Scientist: This site on serine O-acetyltransferase from the Bacillus cereus group is mostly loop, with glycines and hydrophobic side chains scattered among charges. How does a nanobody cover the greasy parts while satisfying the polar ones?

The target sequence is MNIFITGADIGISAKIGEGLNIRHTNGIVIGNGVVIGKNCTILHQVTLGERYGDGSDPLHAYPIVGDNVVISTGVKIIGGISIGNNVMIGANAVVVKDVPANNIAIGIPAVNKLKKIEEVIK

The starting nanobody is QVQLVESGGGSVQAGGSLRLSCAASGYDLSDAVVAWFRQAPGKGDERVAVILPSSSPANYADSVKGRFTISQDNAKNTVYLQMNSLKPEDTALYYCASKNLASSPSTKKNWGQGTQVTVSS

Predicted starting complex, target first:
């Protein structure tokens, strides 16, 4: 019953690695099949969930998120989307394609851009 | 050229164990999402296990949870499926598939040809 106390709805069978940082719990929805790696940050109003219909990825039906990922406020990741390590997803982005490691995903629909060396080294 | 090759299938009695291997050439699995699938006769494909790049949370189908373990050996560029307590309903063609999530701007899915597993009563 986490939603009544925190405002977050996290599926009981979601697999989440150590070091998850949740700044604000309101409006977070994480579906039962979701996998999240280590040291990720999830801000409020984020949805990670299954997509119904024939558009599912054959490898997996729920989002799979790697390590050291920052998921900004309002982001929606629905269906069989894979997020590589060290990715940043900008506020309110709607991610409809996989995001390779060390990329920034921004916009509606999200577009991937490789992180600049300065952003990676810091 | 990218290739995935499965091995380790065969025939086993119910209650037995097998270890399947999925060896990759042409790219590095350390930056890939790898999944094992199975196709039983007359049925559609079932995803049985998936593992993240460099990750230790894996995800399993309910039908195999507690019995199967997926693992990765990056030095050998190989992903394994350890199958314990096998049942006749586990009889299927088992194959692996991957998505490469390295820093390249595109992700490409690759499929193996499969290895047969037969579990007799």
């Amino acid at each position: 019953m986490n939603i009544f106390i925190t405002g977050a709805d996290i599926g009981i069978s979601a697999k989440i690695g150590e070091g998850l940082n949740i700044r604000h719990t309101n409006g977070i929805v994480i579906g039962n099949g979701v996998v999240i790696g280590k040291n990720c940050t999830i801000l409020h109003q984020v949805t990670l969930g299954e997509r119904y219909g024939d558009g599912s990825d054959p490898l997996h039906a729920y989002p799979i998120v790697g390590d050291n990922v920052v998921i900004s406020t309002g982001v929606k990741i629905i269906g069989g989307i894979s997020i590589g390590n060290n990715v940043m997803i900008g506020a309110n982005a709607v991610v409809v394609k996989d995001v390779p490691a060390n990329n920034i995903a921004i916009g509606i629909p999200a577009v991937n851009k490789l992180k600049k060396i300065e952003e990676v080294i810091k | 050229q990218v290739q995935l090759v499965e091995s380790g299938g065969g025939s086993v009695q119910a209650g037995g164990s097998l270890r399947l291997s999925c060896a990759a050439s042409g790219y590095d699995l350390s930056d890939a999402v790898v999944a094992w699938f199975r196709q039983a006769p007359g049925k559609g494909d079932e995803r049985v296990a998936v593992i993240l790049p460099s990750s230790s949370p894996a995800n399993y189908a309910d039908s195999v949870k507690g019995r199967f373990t997926i693992s990765q050996d990056n030095a050998k560029n190989t992903v394994y499926l350890q199958m314990n307590s096998l049942k006749p309903e586990d009889t299927a063609l088992y194959y692996c598939a991957s998505k490469n999530l390295a820093s390249s701007p595109s992700t490409k899915k690759n499929w193996g040809q499969g290895t047969q597993v037969t579990v007799s009563s």

Colleague: Every structure and effect here is computed, with no experimental confirmation. Numbering runs sequentially along each chain, without an antibody scheme.

Scientist: What is the predicted effect of A97G/L101Q, both in CDR3, on binding?

Colleague: Strongly negative. The binder's Ala97 rests against target Leu59, while its Leu101 lies on target Ser82 and Gly84 and makes a backbone hydrogen bond to target Ala101. The variant has no reliable placement. Both substitutions remove hydrophobic surface, but their effects can't be separated.

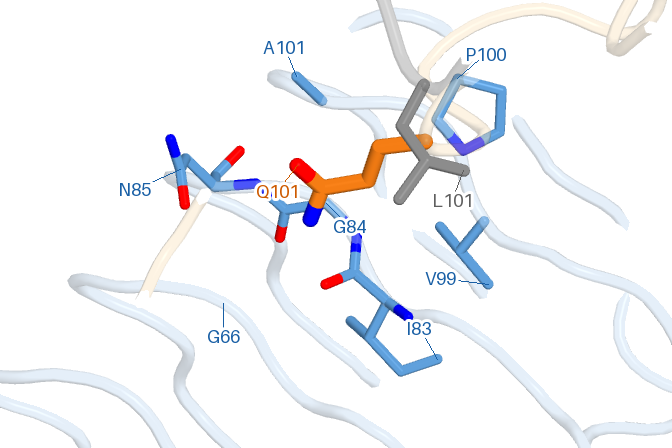
L101Q is laid onto the earlier pose near target Gly84 and Ala101, with the old side chain gray, the new orange and target residues blue. These views use one predicted model apiece and draw its polar contacts as dashes; the text counts only contacts that most of the models share.

Scientist: Should I expect L52F, in CDR2, to boost binding?

Colleague: No, expect a steep decline. The binder's Leu52 sits against target Val35 and Ile64, and with phenylalanine the complex becomes uncertain. The ring is hydrophobic too, so its bulk or shape may be the trouble.

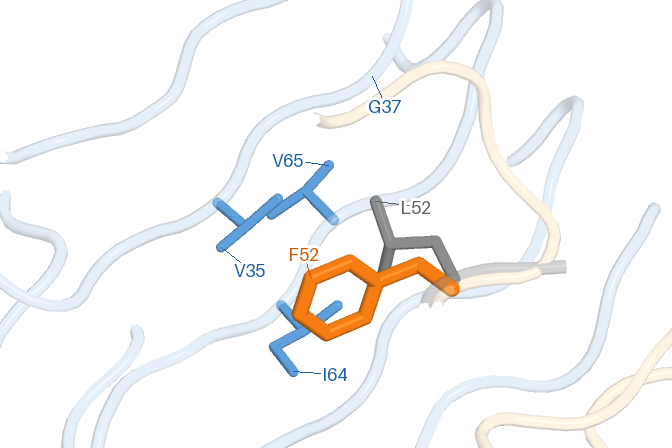
L52F is overlaid on the earlier pose beside target Val35 and Ile64.

Scientist: Would S56Q/S103D count as affinity-maturing?

Colleague: No, predicted affinity erodes sharply. The binder's Ser56, in CDR2, only grazes target Lys38, and its Ser103, in CDR3, grazes target Pro100. Such light contacts don't explain why the variant finds no dependable pose.

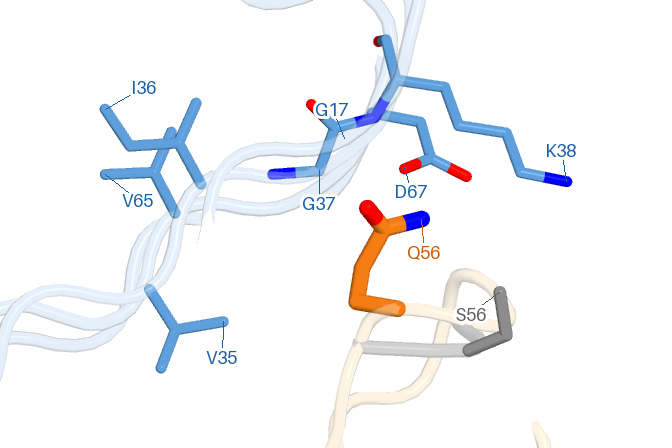
S56Q is overlaid on the earlier pose near target Lys38 and Asp67.

Scientist: What does S98A/T107E, in CDR3, do to predicted binding?

Colleague: It improves it, and this becomes the working design. The binder's Ser98 brushed target Leu59, and its Thr107 touched and hydrogen-bonded to target Asp98. Neither replacement keeps a steady contact, and the nanobody shifts. In its framework, Asp45 now meets target Pro58 and bonds backbone to backbone with target Leu59, against which binder Glu46 also settles. Binder Phe37 and Arg47 give up their packing against that leucine, and Arg47 also leaves target His60. The gain may come from this reseating, though neither substitution can claim it alone.

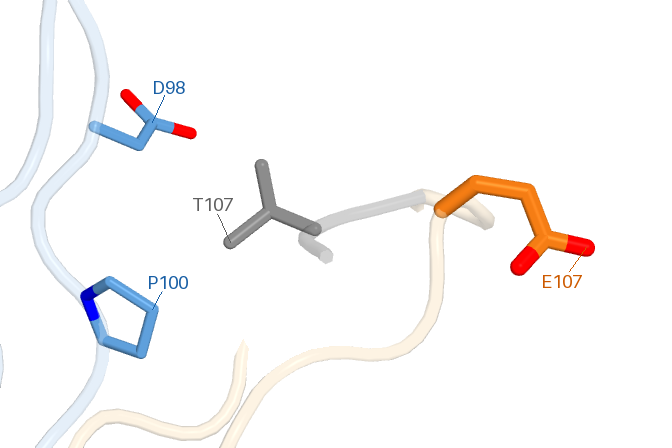
T107E is shown with target Asp98 and Pro100.

Scientist: Is a boost likely from S103V, in CDR3?

Colleague: No, a large drop is predicted. The binder's Ser103 now skims target Ala101, and valine leaves the docking unresolved. Taken with the earlier aspartate variant, this suggests the loop needs a small residue here.

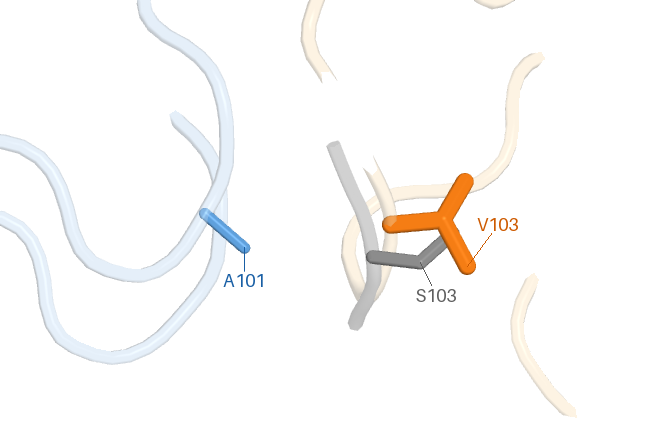
S103V is shown beside target Ala101.

Scientist: Does S54Y, in CDR2, mature affinity?

Colleague: No, modelled affinity falls heavily. The binder's Ser54 lightly touches target Lys38 and Asp67, and no convincing complex emerges with tyrosine. It retains a hydroxyl, but its ring may not fit beside those charged residues.

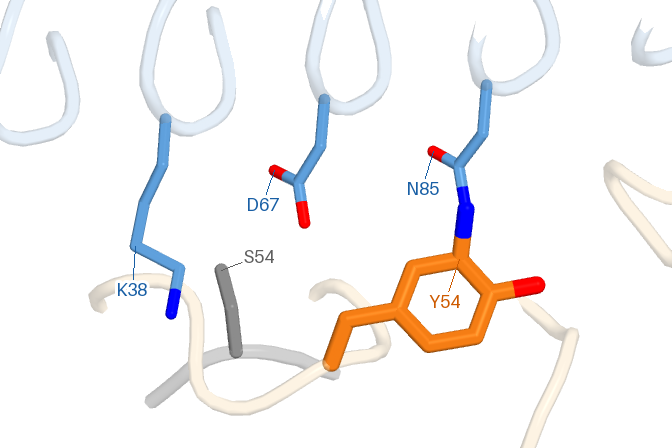
S54Y is shown with target Lys38, Asp67 and Asn85.

Scientist: How would you sum up L101N/S104Y, in CDR3?

Colleague: Very negative, by prediction. In the working design, binder Leu101 covers target Gly84 and shares a backbone hydrogen bond with target Asn85, while binder Ser104 brushes target Pro100 and Ala101. The variant cannot be placed with confidence. Lost hydrophobic cover or added bulk could be responsible.

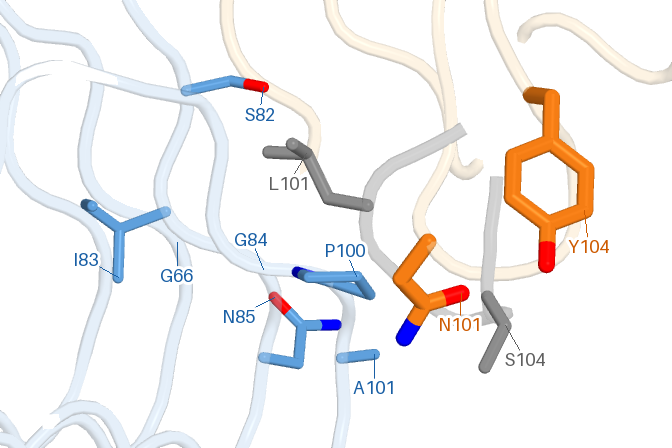
L101N/S104Y is overlaid on the earlier pose near target Gly84, Asn85, Pro100 and Ala101.

Scientist: Should I expect a gain from V50L/L101I?

Colleague: No, expect a large loss. Binder Val50, in CDR2, leans on target Ile64, and binder Leu101 on target Gly84. Both positions stay aliphatic, yet the binding arrangement becomes uncertain. Length or branching probably matters at one or both.

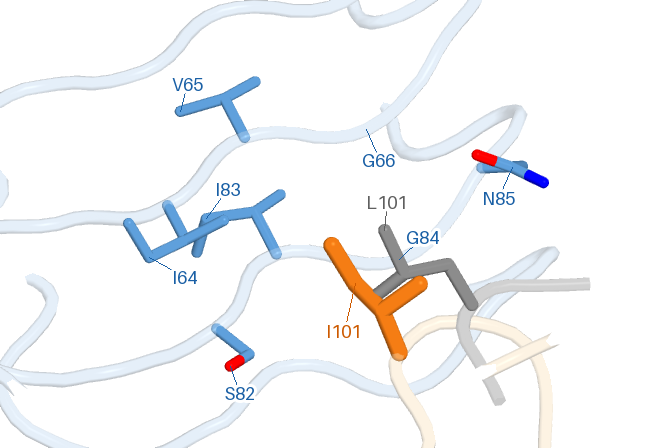
L101I is shown near target Ser82, Gly84 and Asn85.

Scientist: Would L52I be an affinity-maturing substitution?

Colleague: No, computed affinity drops sharply. The binder's Leu52 now contacts target Val35, and its isomer yields no trustworthy pose. Since phenylalanine also fares badly, I infer that leucine's particular shape matters.

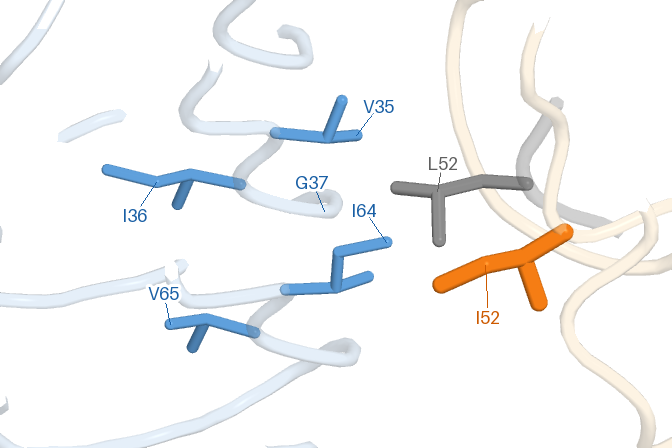
L52I is shown beside target Val35 and Ile64.

Scientist: And the predicted effect of L101D?

Colleague: Strongly negative. This substitution isolates the CDR3 leucine lying over target Gly84, and the nanobody loses any well-defined position. Glycine leaves the backbone exposed for a hydrophobic side chain to cover, whereas a carboxylate would probably shed water there with little compensation.

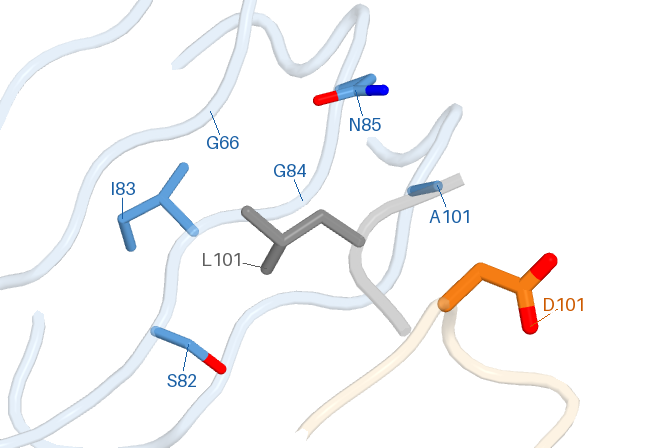
L101D is overlaid on the earlier pose near target Gly84 and Asn85.

Scientist: Might V33A/L52F boost binding?

Colleague: No, a steep decline is predicted. Binder Val33, in CDR1, touches target Ile64, and binder Leu52 touches target Val35. The variant has no credible docking, so any room freed by alanine does not appear to rescue phenylalanine. The alanine's own effect remains unknown.

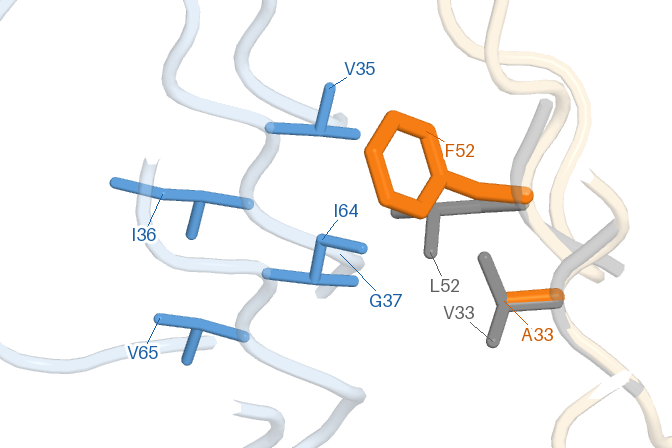
L52F/V33A is overlaid on the earlier pose beside target Val35 and Ile64.

Scientist: Does L101Y mature affinity?

Colleague: No, predicted affinity erodes badly. With tyrosine replacing the binder leucine that covers target Gly84 and bonds to target Asn85, the pose is unresolved. Across the variants here, the likeliest reading is a need for both leucine's shape and its nonpolar character, though only aspartate and tyrosine appear alone.

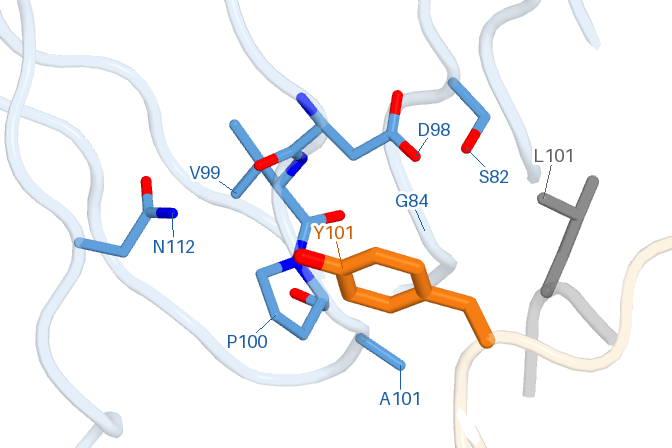
L101Y is overlaid on the earlier pose near target Gly84, Pro100 and Ala101.

Scientist: What's the effect of P57V, in CDR2?

Colleague: Positive, in the prediction, and it joins the working design. The binder's Pro57 lay against target Lys15; valine keeps that contact and also reaches target Val35. Elsewhere, binder Arg47 settles against target Ala61 and Ile64, and binder Ser54 gains a hydrogen bond to target Asp67. Removing proline's ring may let the loop adjust while preserving a hydrophobic contact.

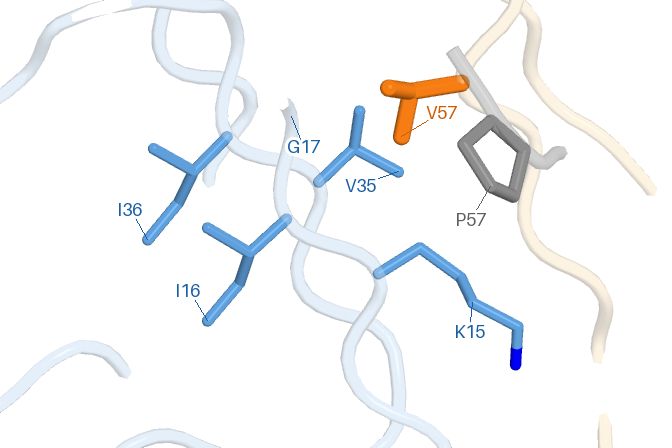
P57V is shown with target Lys15 and Val35.

Scientist: Should I expect S55A/P105Y to boost binding?

Colleague: Yes, a boost is likely, and both carry forward. In CDR2, binder Ser55 touched target Lys38, whereas alanine rests on target Gly37. In CDR3, tyrosine only grazes target Pro100, as proline did. New hydrogen bonds join the backbone of binder Ser54 to target Lys38, the backbone of binder Leu101 to target Asn85, and binder Ser104 to target Asn102. These may outweigh binder Leu52 and Val57 losing contact with target Val35, but the credit belongs to the pair.

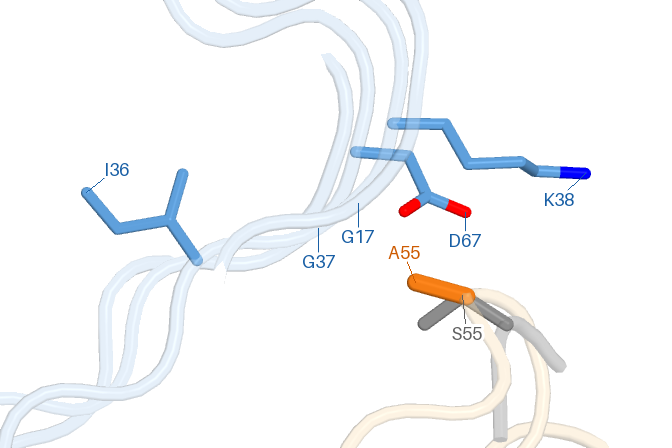
S55A is shown with target Gly37 and Lys38.

Scientist: Would P53T/S104T be considered affinity-maturing?

Colleague: No, modelled affinity falls a long way. Binder position 53, in CDR2, has no stable target contact with either residue. Binder Ser104 hydrogen-bonds to target Ala101, Asn102 and Asn103, but threonine merely brushes target Lys97. Binder Asp45 and Glu46 also lose their hold on target Pro58 and Leu59, although binder Phe37 regains Leu59 and binder Val57 regains target Val35. Threonine's extra methyl may upset the polar network, or losing proline may reshape CDR2.

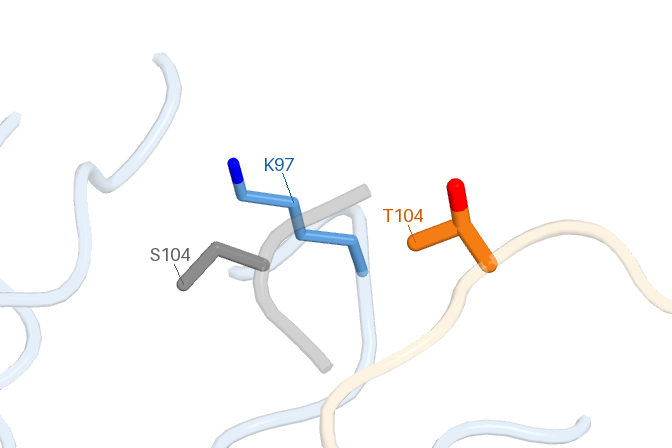
S104T is shown near target Lys97, with the old binder laid onto the new pose.

Scientist: Which design comes out best overall?

Colleague: The one carrying S55A/P57V/S98A/P105Y/T107E, predicted to bind far better than the start, with a confidently modelled interface.

Its sequence is QVQLVESGGGSVQAGGSLRLSCAASGYDLSDAVVAWFRQAPGKGDERVAVILPSASVANYADSVKGRFTISQDNAKNTVYLQMNSLKPEDTALYYCAAKNLASSYSEKKNWGQGTQVTVSS

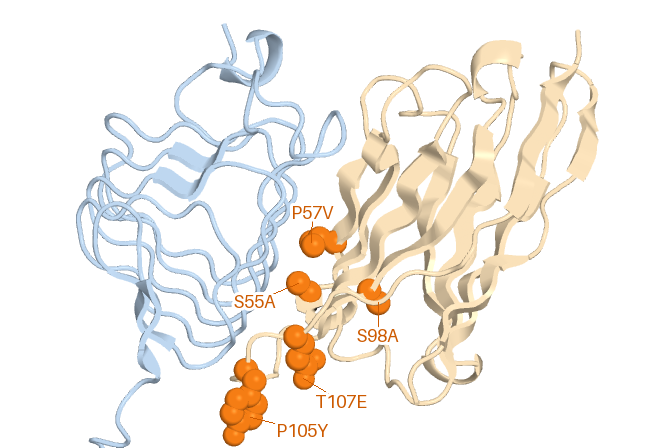
The whole final complex has the target pale blue, the binder pale orange and the side chains that differ from the start as orange spheres.

Scientist: So what does this target want from a binder?

Colleague: The predictions favor aliphatic side chains of the right shape: binder Val33 and Val50 against target Ile64, Val57 against target Lys15, and Leu101 over target Gly84. Binder Leu52 is worth keeping too, despite its faded contact.

Around these, they favor small residues: binder Ala55 on target Gly37, Ser54 bonding to target Lys38 and Asp67, and Ser103 and Ser104 along the target stretch from Ala101 to Asn103. Binder Asn59 hydrogen-bonds to the target backbone from Asn32 to Val34, binder Lys99 forms a salt bridge with target Asp98, and framework residues Phe37, Asp45, Glu46 and Arg47 hold the target loop around Leu59.

They disfavor aromatic rings at binder positions 52, 54 and 101, a carboxylate at 101, and beta-branching at 52 or 103, however conservative the swap looks.